The target is a bacterial helix-hairpin-helix motif-containing protein.

Target sequence: MIAYQTAYLKAHYPAQFLAALLSCDVDNTDKVVKYINECKQMSIPVLPPDINESHHDFTVINDRIRFGLAAVKNVGGSAWIP

Starting antibody Fv, with each chain numbered sequentially: VH: EVQLVQSGAEVKKPGASVKVSCKASGYIFTEHTIYWVRQAPGQGLEWIGEIFPLNSQTNFNEKFKSRATLTVDTSTSTAYLELSSLRSEDTAVYYCARGILMDYWGQGTLVTVSS VL: DIQMTQSPSSLSASVGDRVTITCKASQNVDEYLAWFQQKPGKAPKGLIYSADRLQSGVPSRFSGSGSGTDFTLTISSLQPEDFATYYCQQSGGETLTFGQGTKVEIK

Here is the predicted structure of the unmutated complex.
């Protein structure tokens, strides 16, 4: 049941699904890096934080995900460099 | 099969408004964002904005933000672009396209603005 | 906004030629770069997304490369049906912008 609901959300609403995962695991650097890489694989842009637009959590702007302010404190910018 | 079918050509005078429709079929309308792109005669492509039908969230090219309105009607699977305060430089073919990858496009709607 | 500059603005080539079109972004767009083909009187058609991934149904003679600011579309062996205008498009920022286009003429 849960696995089916997870697969359904990822298949049909991938940006929303990944933004939720990123927000839930914001304190886990390894998982955040993993999910950012999954966004890249799915062609979902991850926008940098913007003090006027960003929230504590990762947010969805249609097909894009904006970096949350909490992730800046916990992970740092260099954690995303390929 | 996925299709985006747009309304017919329009002729408008400066200062008027136009509303272009884009009817989607062959997929779940609420699952994919609709992008609007225009092309003036002999010119390149210009992004206007997009709307996510599930929640009507919009994002706009700043150039159009004050004059463009994007809406959807989920009961008819139709997206709408309304552009107000038309000028002659708004003469263009207006396209809708599905998703950030723009894997499906409407046939285009010619809007002519002339006095 | 992120400016996208294509080069050349037009080119002429023979069937069978290798054609290369470049696109330069004014700032980093990572891999979020797409290529579109447009024939006269028709809507654009997607060719490449994420810099180097072919859209479904696109012939393998089309390929893309690059990341960051410098991107290339290559047609390895030009065919008569490849006469068209090609556009790059970035989606790496908050906004989408297209290049000005490159017209490819056969012969």
């Amino acid at each position: 049941m849960i696995a089916y609901q997870t697969a359904y959300l990822k298949a049909h609403y991938p940006a929303q699904f990944l933004a939720a995962l990123l927000s839930c695991d914001v304190d886990n650097t390894d998982k955040v890096v993993k999910y950012i890489n999954e966004c890249k694989q799915m062609s979902i842009p991850v926008l940098p934080p913007d003090i006027n637009e960003s929230h504590h959590d990762f947010t969805v702007i249609n097909d894009r995900i904006r970096f949350g302010l909490a992730a800046v404190k916990n992970v740092g910018g260099s954690a995303w460099i390929p | 099969e996925v299709q985006l079918v747009q309304s017919g050509a329009e002729v408008k005078k400066p200062g008027a408004s136009v509303k272009v429709s884009c009817k989607a079929s062959g997929y779940i309308f609420t699952e994919h964002t609709i992008y609007w792109v225009r092309q003036a005669p002999g010119q390149g492509l210009e992004w206007i904005g997009e709307i996510f039908p599930l929640n009507s969230q919009t994002n706009f090219n700043e150039k159009f933000k004050s004059r463009a309105t994007l809406t959807v009607d989920t009961s008819t699977s139709t997206a709408y672009l309304e552009l107000s305060s038309l000028r002659s430089e708004d003469t263009a073919v207006y396209y809708c396209a599905r998703g950030i990858l723009m894997d499906y496009w409407g046939q285009g709607t010619l809007v002519t603005v002339s006095s | 906004d992120i400016q996208m500059t294509q080069s050349p603005s037009s080119l002429s080539a023979s069937v069978g030629d290798r054609v290369t079109i470049t696109c330069k972004a004014s700032q980093n767009v990572d891999e979020y770069l797409a290529w579109f083909q447009q024939k006269p009187g028709k809507a654009p058609k997607g060719l490449i997304y994420s810099a180097d991934r072919l859209q479904s149904g696109v012939p393998s003679r089309f390929s893309g490369s690059g990341s960051g600011t410098d991107f290339t579309l290559t047609i390895s062996s030009l065919q008569p049906e490849d006469f068209a205008t090609y556009y790059c498009q970035q989606s790496g920022g908050e906004t989408l912008t297209f290049g000005q286009g490159t017209k490819v003429e056969i012969k």

All structures here are computed rather than measured, as is every verdict on whether a mutation strengthens, weakens or maintains binding.

## Variant 1: light-chain Y32F+E94L

Light-chain Y32, in CDR-L1, lies against the target's S43, I44 and P45 loop and hydrogen-bonds to the I44 backbone. Light-chain E94, in CDR-L3, touches target L47 and forms a salt bridge with R66, but also sits near the like-charged D50. If we introduce Y32F+E94L, we see tighter predicted binding, and this variant becomes the parent sequence.

F32 gives up the hydrogen bond, keeps the loop contacts and reaches target K40. L94 packs against target L47 and I61, and its backbone bonds to R64. Nonpolar packing and relief from charge repulsion may outweigh the lost polar bonds, though neither mutation can be credited alone.

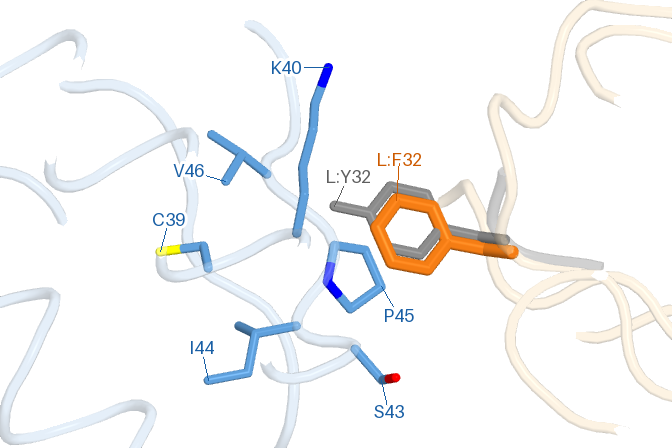
Light-chain Y32F near target K40, S43, I44 and P45, with the old side chain gray, the new one orange and target residues blue. The close-ups each come from a single predicted structure, whose polar contacts are dashed; the text follows the consensus of the predictions, so the two can differ.

## Variant 2: heavy-chain E31R + light-chain L94T

Heavy-chain E31, in CDR-H1, hydrogen-bonds to target H12 and rests against H12 and Y13. Light-chain L94 covers target L47 and I61. One would expect this variant to bind more weakly than the parent sequence, which stays in place.

R31 makes the same contacts as the glutamate. T94 gains a hydrogen bond to target R66 but leaves L47 and I61. That lost packing is a plausible cost, although the charge reversal at heavy-chain 31 may also matter.

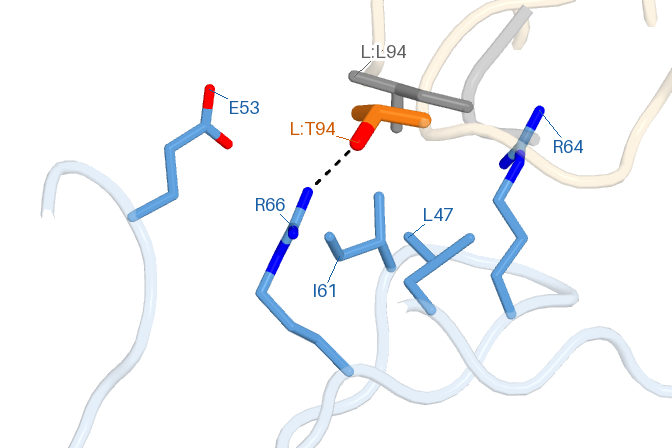
Light-chain L94T with target L47, I61, R64 and R66.

## Variant 3: heavy-chain E31N+F52K

Heavy-chain E31 contacts target H12 and Y13, while F52, in CDR-H2, lies against target Y13 and Q16. The predicted affinity of E31N+F52K comes out behind that of the parent sequence, so neither mutation is kept.

N31 retains only the hydrogen bond to target H12, and K52 turns to target N62. Heavy-chain I100 also loses its backbone bond to target D63. Both mutated positions let go of target Y13, which may contribute to the decline.

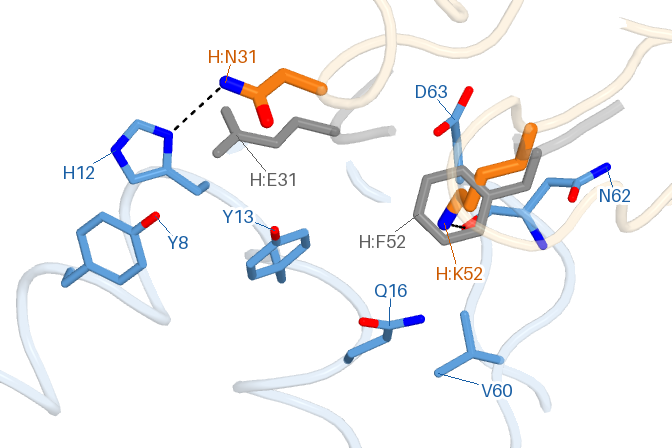
Heavy-chain E31N+F52K with target H12, Y13, Q16, N62 and D63.

## Variant 4: heavy-chain E31S+N59L

Heavy-chain E31 still holds its hydrogen bond to target H12, and N59, in CDR-H2, only grazes target N62 and R64. Modeling suggests that with E31S+N59L the binder gains affinity, and both mutations enter the parent sequence.

S31 drops the hydrogen bond but stays against target H12 and Y13. Nearby, heavy-chain I28 now meets H12 and T30 bonds to Y13. L59 remains peripheral, and bonds from heavy-chain Q57 to the target V60 backbone and from the light-chain G93 backbone to target R64 disappear. The small serine may let CDR-H1 settle closer, but its effect is not separated from the leucine's.

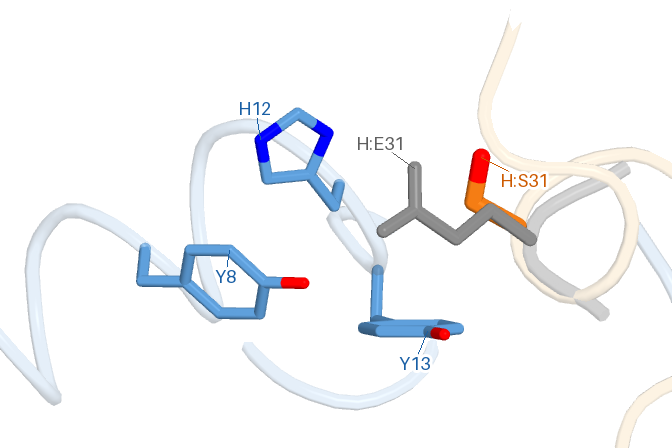
Heavy-chain E31S with target Y8, H12 and Y13.

## Variant 5: heavy-chain F52W + light-chain L94Y

Heavy-chain F52 sits on target Y13 and Q16, and light-chain L94 on target L47 and I61. The prediction for this pair of mutations is strongly unfavorable, and the parent sequence is unchanged.

Both larger rings reach further: W52 adds target N62, and Y94 adds P48 and R66. However, the backbone bond from light-chain 94 to target R64 is lost, and heavy-chain Q57 comes away from target I61 and N62. The extra bulk may disturb the fit around these target residues.

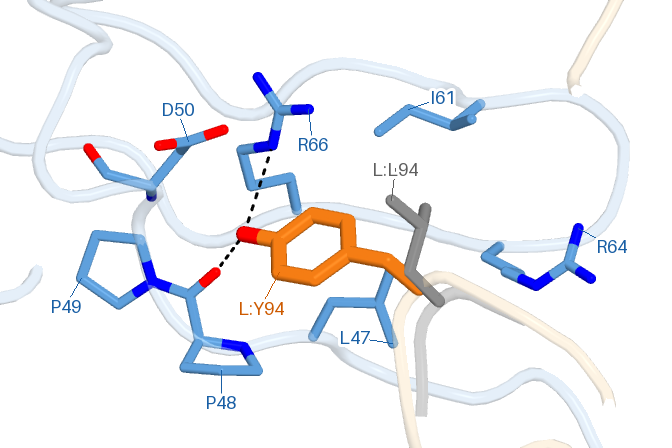
Light-chain L94Y with target L47, P48, I61, R64 and R66.

## Variant 6: heavy-chain F52N

Here the ring of heavy-chain F52, which contacts target Y13 and Q16, is replaced on its own. The F52N change is predicted to be roughly neutral for binding and is not carried forward.

N52 touches target N62 instead, while heavy-chain L54 picks up Q16, perhaps compensating. The ring thus appears dispensable, so its removal alone is unlikely to explain variant 3.

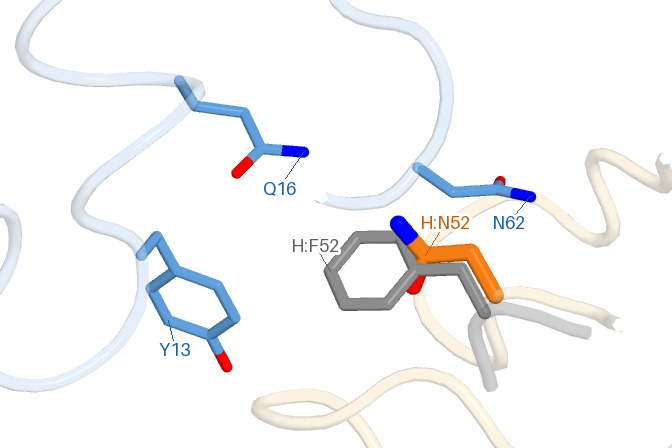
Heavy-chain F52N with target Y13, Q16 and N62.

## Variant 7: heavy-chain S31K+Y35H

Heavy-chain S31 nestles against target H12 and Y13, and Y35, also in CDR-H1, hydrogen-bonds to target D63. Introducing S31K+Y35H gives looser predicted binding, so the parent sequence stands.

K31 touches only target H12, which heavy-chain I28 no longer reaches. The shorter H35 makes no stable contact, and target D63 ends up near the like-charged heavy-chain E50. Either a poorer CDR-H1 fit or the less favorable setting for D63 could be responsible.

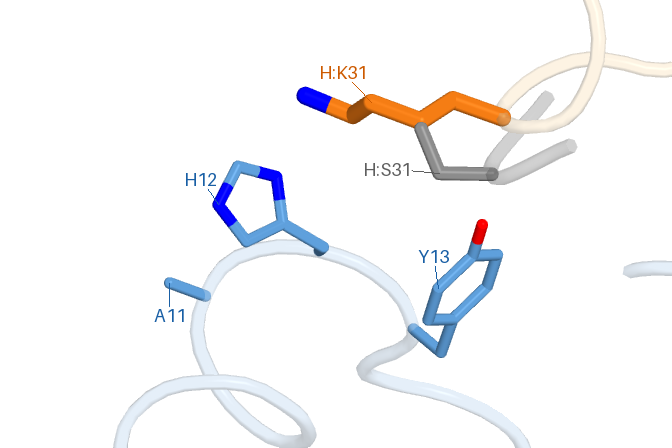
Heavy-chain S31K with target A11, H12 and Y13.

## Variant 8: heavy-chain I34M

Heavy-chain I34 belongs to CDR-H1 but has no lasting contact with the target. One would expect I34M to bind about as tightly as the parent sequence, which keeps its isoleucine.

M34 does not engage the target either, as fits a conservative swap away from the binding surface. Heavy-chain Q57 loses touch with target I61 at no evident cost.

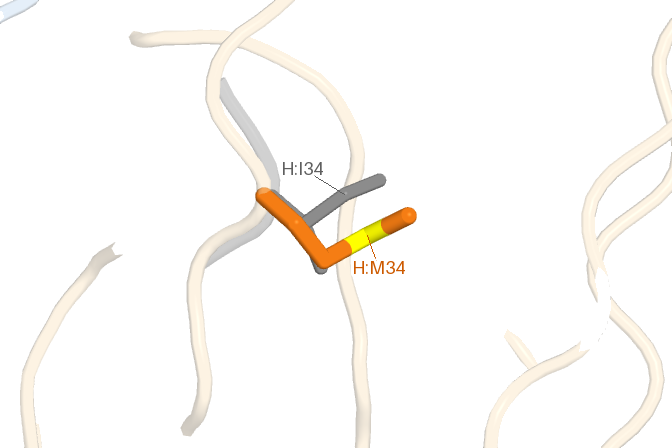
Heavy-chain I34M, with no target residue near enough to be drawn.

## Variant 9: heavy-chain L59N + light-chain R53E

Heavy-chain L59 skims target N62 and R64. Light-chain R53, in CDR-L2, rests on target Q41 and hydrogen-bonds to the backbone of K40 and Q41 at the end of a helix. This variant's computed affinity falls behind that of the parent sequence, and it is set aside.

N59 stays marginal, and the Q57 and G93 bonds lost in variant 4 return. E53 loses steady contact with the target. Glutamate cannot donate hydrogen bonds to backbone carbonyls as arginine does, making R53E the likelier cause, though it is not tested alone.

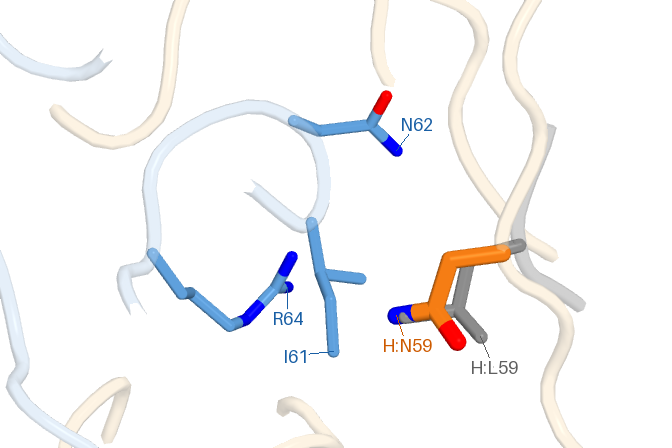
Heavy-chain L59N with target I61, N62 and R64.

## Variant 10: heavy-chain E50Q

Heavy-chain E50, in CDR-H2, forms a salt bridge with target R64 and both touches and hydrogen-bonds to N62. Modeling suggests that with E50Q the binder loses a great deal of affinity, so the parent sequence keeps E50.

Q50 still reaches target N62, bonding to its backbone, but the salt bridge is gone. Light-chain L94 also slips off target L47. Because glutamine is nearly the same shape as glutamate, this single mutation points to the negative charge as the important feature.

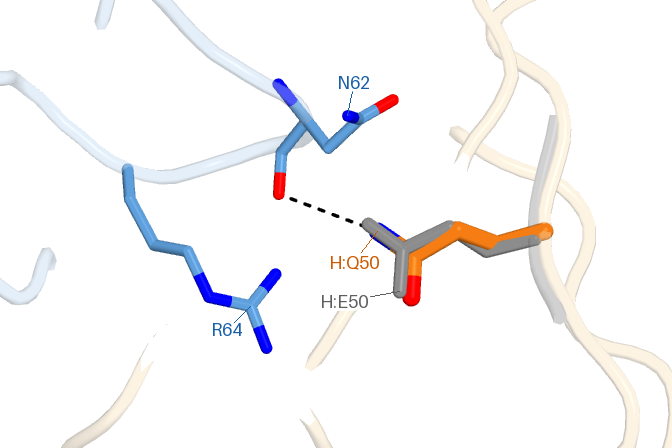
Heavy-chain E50Q with target N62 and R64.

## Variant 11: heavy-chain E50Q + light-chain L94Y

Heavy-chain E50 and light-chain L94 both engage target R64, through a salt bridge and a backbone bond respectively. Mutating them together is predicted to be highly unfavorable, and the parent sequence remains.

The modeled complex is too uncertain for its contacts to be read. E50Q is already very costly alone, so this shows only that L94Y does not rescue it.

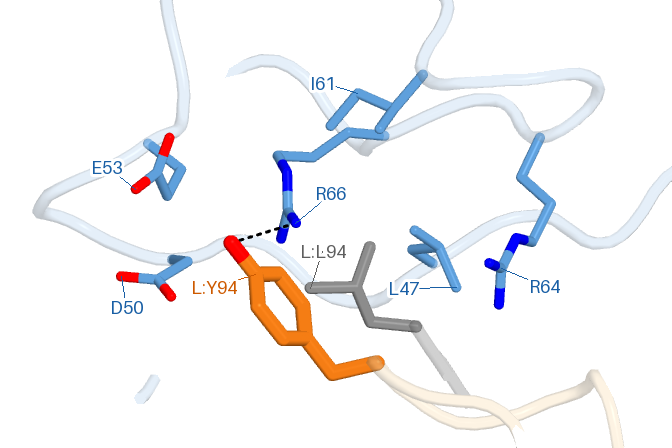
Light-chain L94Y with target L47, I61, R64 and R66.

## Variant 12: light-chain E31Y

Light-chain E31, in CDR-L1, leans against target K40. The E31Y change is predicted to hurt binding and is not adopted.

Y31 also touches target K40, while light-chain D30 gains a salt bridge to K40 and a contact with target P82. These contacts do not explain the decline, though removing a negative charge near the lysine may play a part.

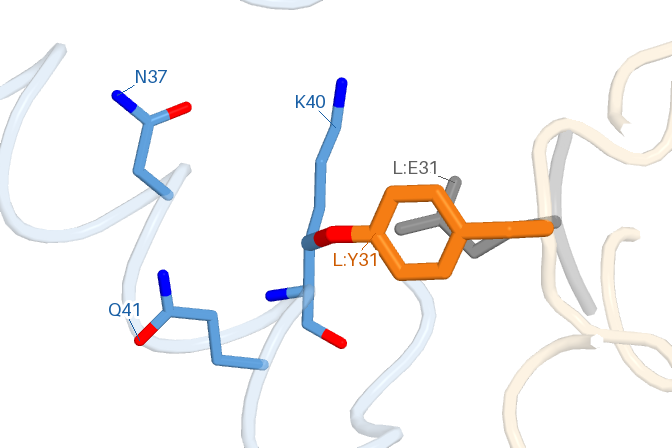
Light-chain E31Y with target N37, K40 and Q41.

## Variant 13: light-chain F32N

Light-chain F32 spreads across target S43, I44 and P45. If we introduce F32N, the predicted binding is looser, and the parent sequence retains phenylalanine.

N32 touches only target P45. A small polar amide probably cannot replace the broad, flat face that a ring offers this loop.

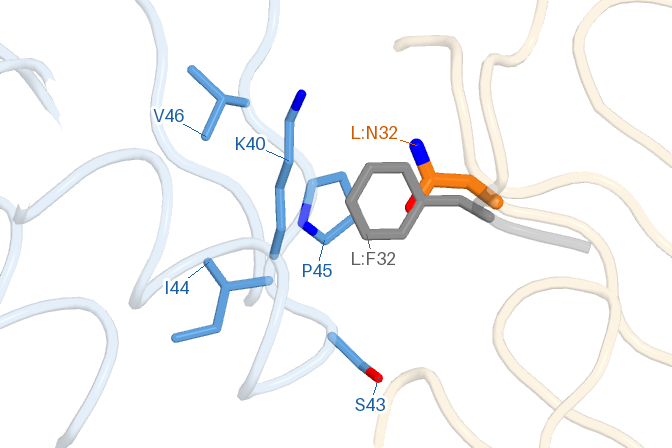
Light-chain F32N with target K40, S43, I44 and P45.

## Variant 14: light-chain F32Q

The same light-chain ring over target S43, I44 and P45 is now exchanged for a longer amide. One would expect F32Q to bind far more weakly than the parent sequence, so F32 stays.

Q32 likewise reaches only target P45, supporting the idea that this loop prefers an aromatic partner. The contacts do not show why glutamine fares worse than asparagine.

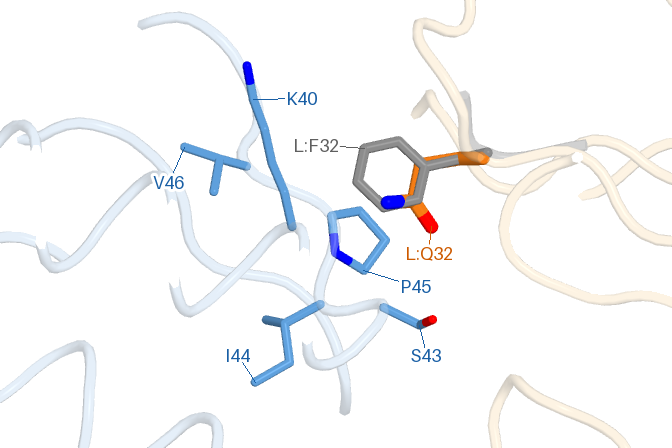
Light-chain F32Q with target K40, S43, I44 and P45.

## Variant 15: heavy-chain F52I + light-chain L94T

Heavy-chain F52 contacts target Y13 and Q16, and light-chain L94 contacts target L47 and I61. The predicted affinity of this variant comes out far behind, leaving the parent sequence as it is.

I52 shifts to target N62, and T94 again trades nonpolar packing for a bond to target R66. CDR-H1 also loosens, with heavy-chain I28 leaving target H12, and T30 and S31 leaving Y13. Since F52N is tolerated, the missing ring is an insufficient explanation; isoleucine's branched shape, L94T or both may be involved.

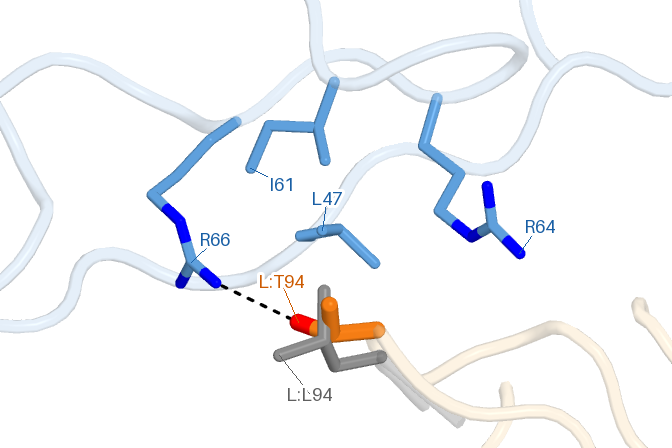
Light-chain L94T with target L47, I61, R64 and R66.

## Variant 16: light-chain S91F

Light-chain S91, in CDR-L3, only brushes target P45. Modeling suggests that with S91F the binder gains affinity, and the mutation joins the parent sequence.

F91 packs against target S43 and P45, on the same loop that light-chain F32 covers. Heavy-chain I100 gains contact with target R64, while Q57 leaves I61. The ring probably fills space that serine leaves open, and as the only mutation it can take the credit.

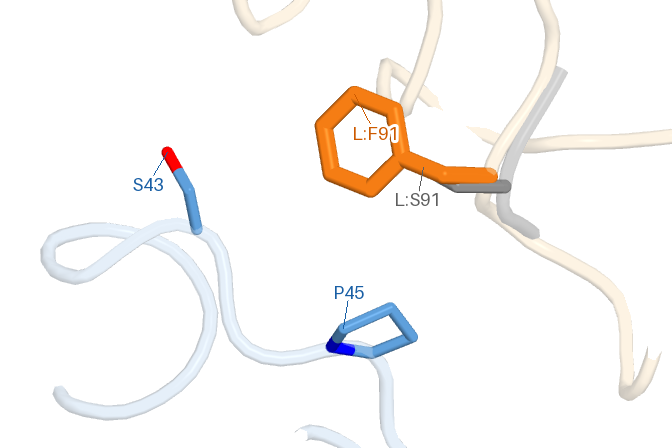
Light-chain S91F with target S43 and P45.

## Variant 17: light-chain G93A+L96S

Both residues lie in CDR-L3, where G93 makes slight contact with target L47 and R64, and L96 with R64. The computed effect of G93A+L96S is unfavorable, and neither mutation is retained.

The A93 backbone bonds to target R64, but light-chain L94 loses its own bond there. S96 has no stable target contact, and light-chain F91 comes off target P45. The original glycine and leucine may help shape the loop that positions F91 and L94.

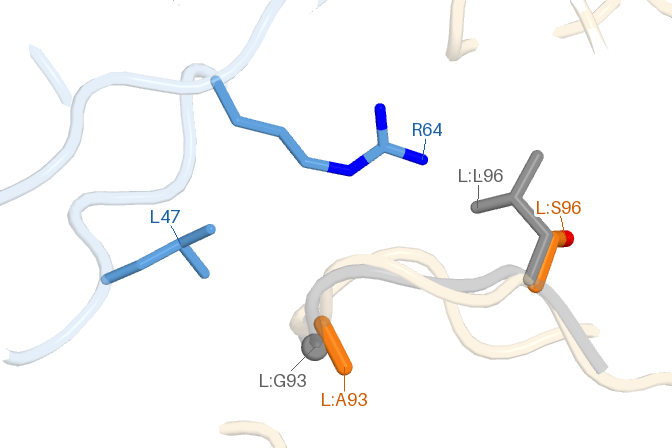
Light-chain G93A+L96S with target L47 and R64.

## Variant 18: heavy-chain F52Y

This mutation adds a hydroxyl to heavy-chain F52, which rests on target Y13 and Q16. The F52Y change is predicted to leave binding about the same, and the parent sequence keeps F52.

Y52 hydrogen-bonds to target Q16 and touches N62 but leaves Y13, apparently an even exchange.

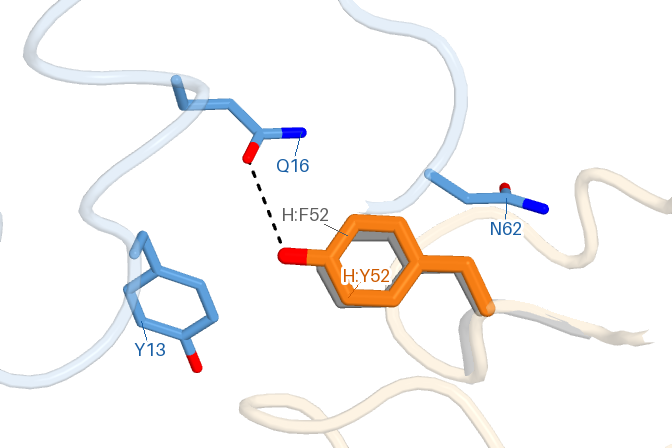
Heavy-chain F52Y with target Y13, Q16 and N62.

## The final design and what the target favors

The best design is variant 16, carrying heavy-chain E31S+N59L and light-chain Y32F+S91F+E94L. It is predicted to bind far better than the starting antibody, and its interface is modeled with confidence.

Final sequence: VH: EVQLVQSGAEVKKPGASVKVSCKASGYIFTSHTIYWVRQAPGQGLEWIGEIFPLNSQTLFNEKFKSRATLTVDTSTSTAYLELSSLRSEDTAVYYCARGILMDYWGQGTLVTVSS VL: DIQMTQSPSSLSASVGDRVTITCKASQNVDEFLAWFQQKPGKAPKGLIYSADRLQSGVPSRFSGSGSGTDFTLTISSLQPEDFATYYCQQFGGLTLTFGQGTKVEIK

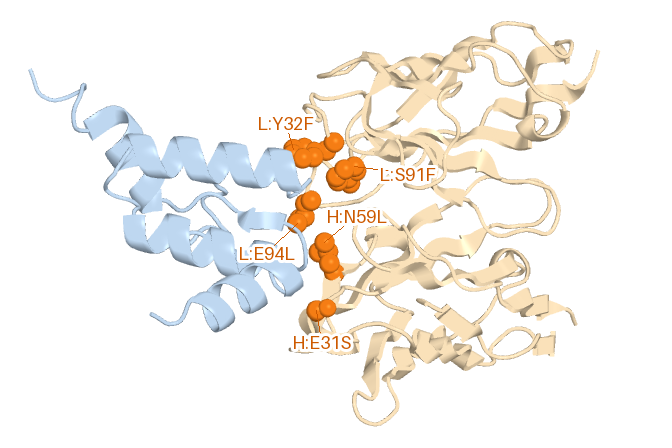
The whole final complex, with the target pale blue, the binder pale orange and side chains that differ from the start shown as orange spheres.

The predictions favor a negative charge at heavy-chain 50, opposite target R64, and aromatic rings at light-chain 32 and 91, over the target's S43 to P45 loop. Single mutations support each of these choices, as they do glutamate over tyrosine at light-chain 31, beside target K40.

Paired mutations give less certain support to leucine at light-chain 94 against target L47 and I61, a small serine at heavy-chain 31 beside target H12 and Y13, and arginine at light-chain 53 for the target's K40 and Q41 backbone. They also favor keeping heavy-chain Y35 bonded to target D63, which heavy-chain T33 and I100 hold as well. There is some freedom at heavy-chain 52, which accepts phenylalanine, tyrosine or asparagine, and at heavy-chain 34, which accepts methionine.

The predictions argue most clearly against neutralizing heavy-chain E50 or putting an amide at light-chain 32. More tentatively, they disfavor threonine or tyrosine at light-chain 94, long basic residues at heavy-chain 31, tryptophan, isoleucine or lysine at heavy-chain 52, and changing light-chain G93 and L96 together.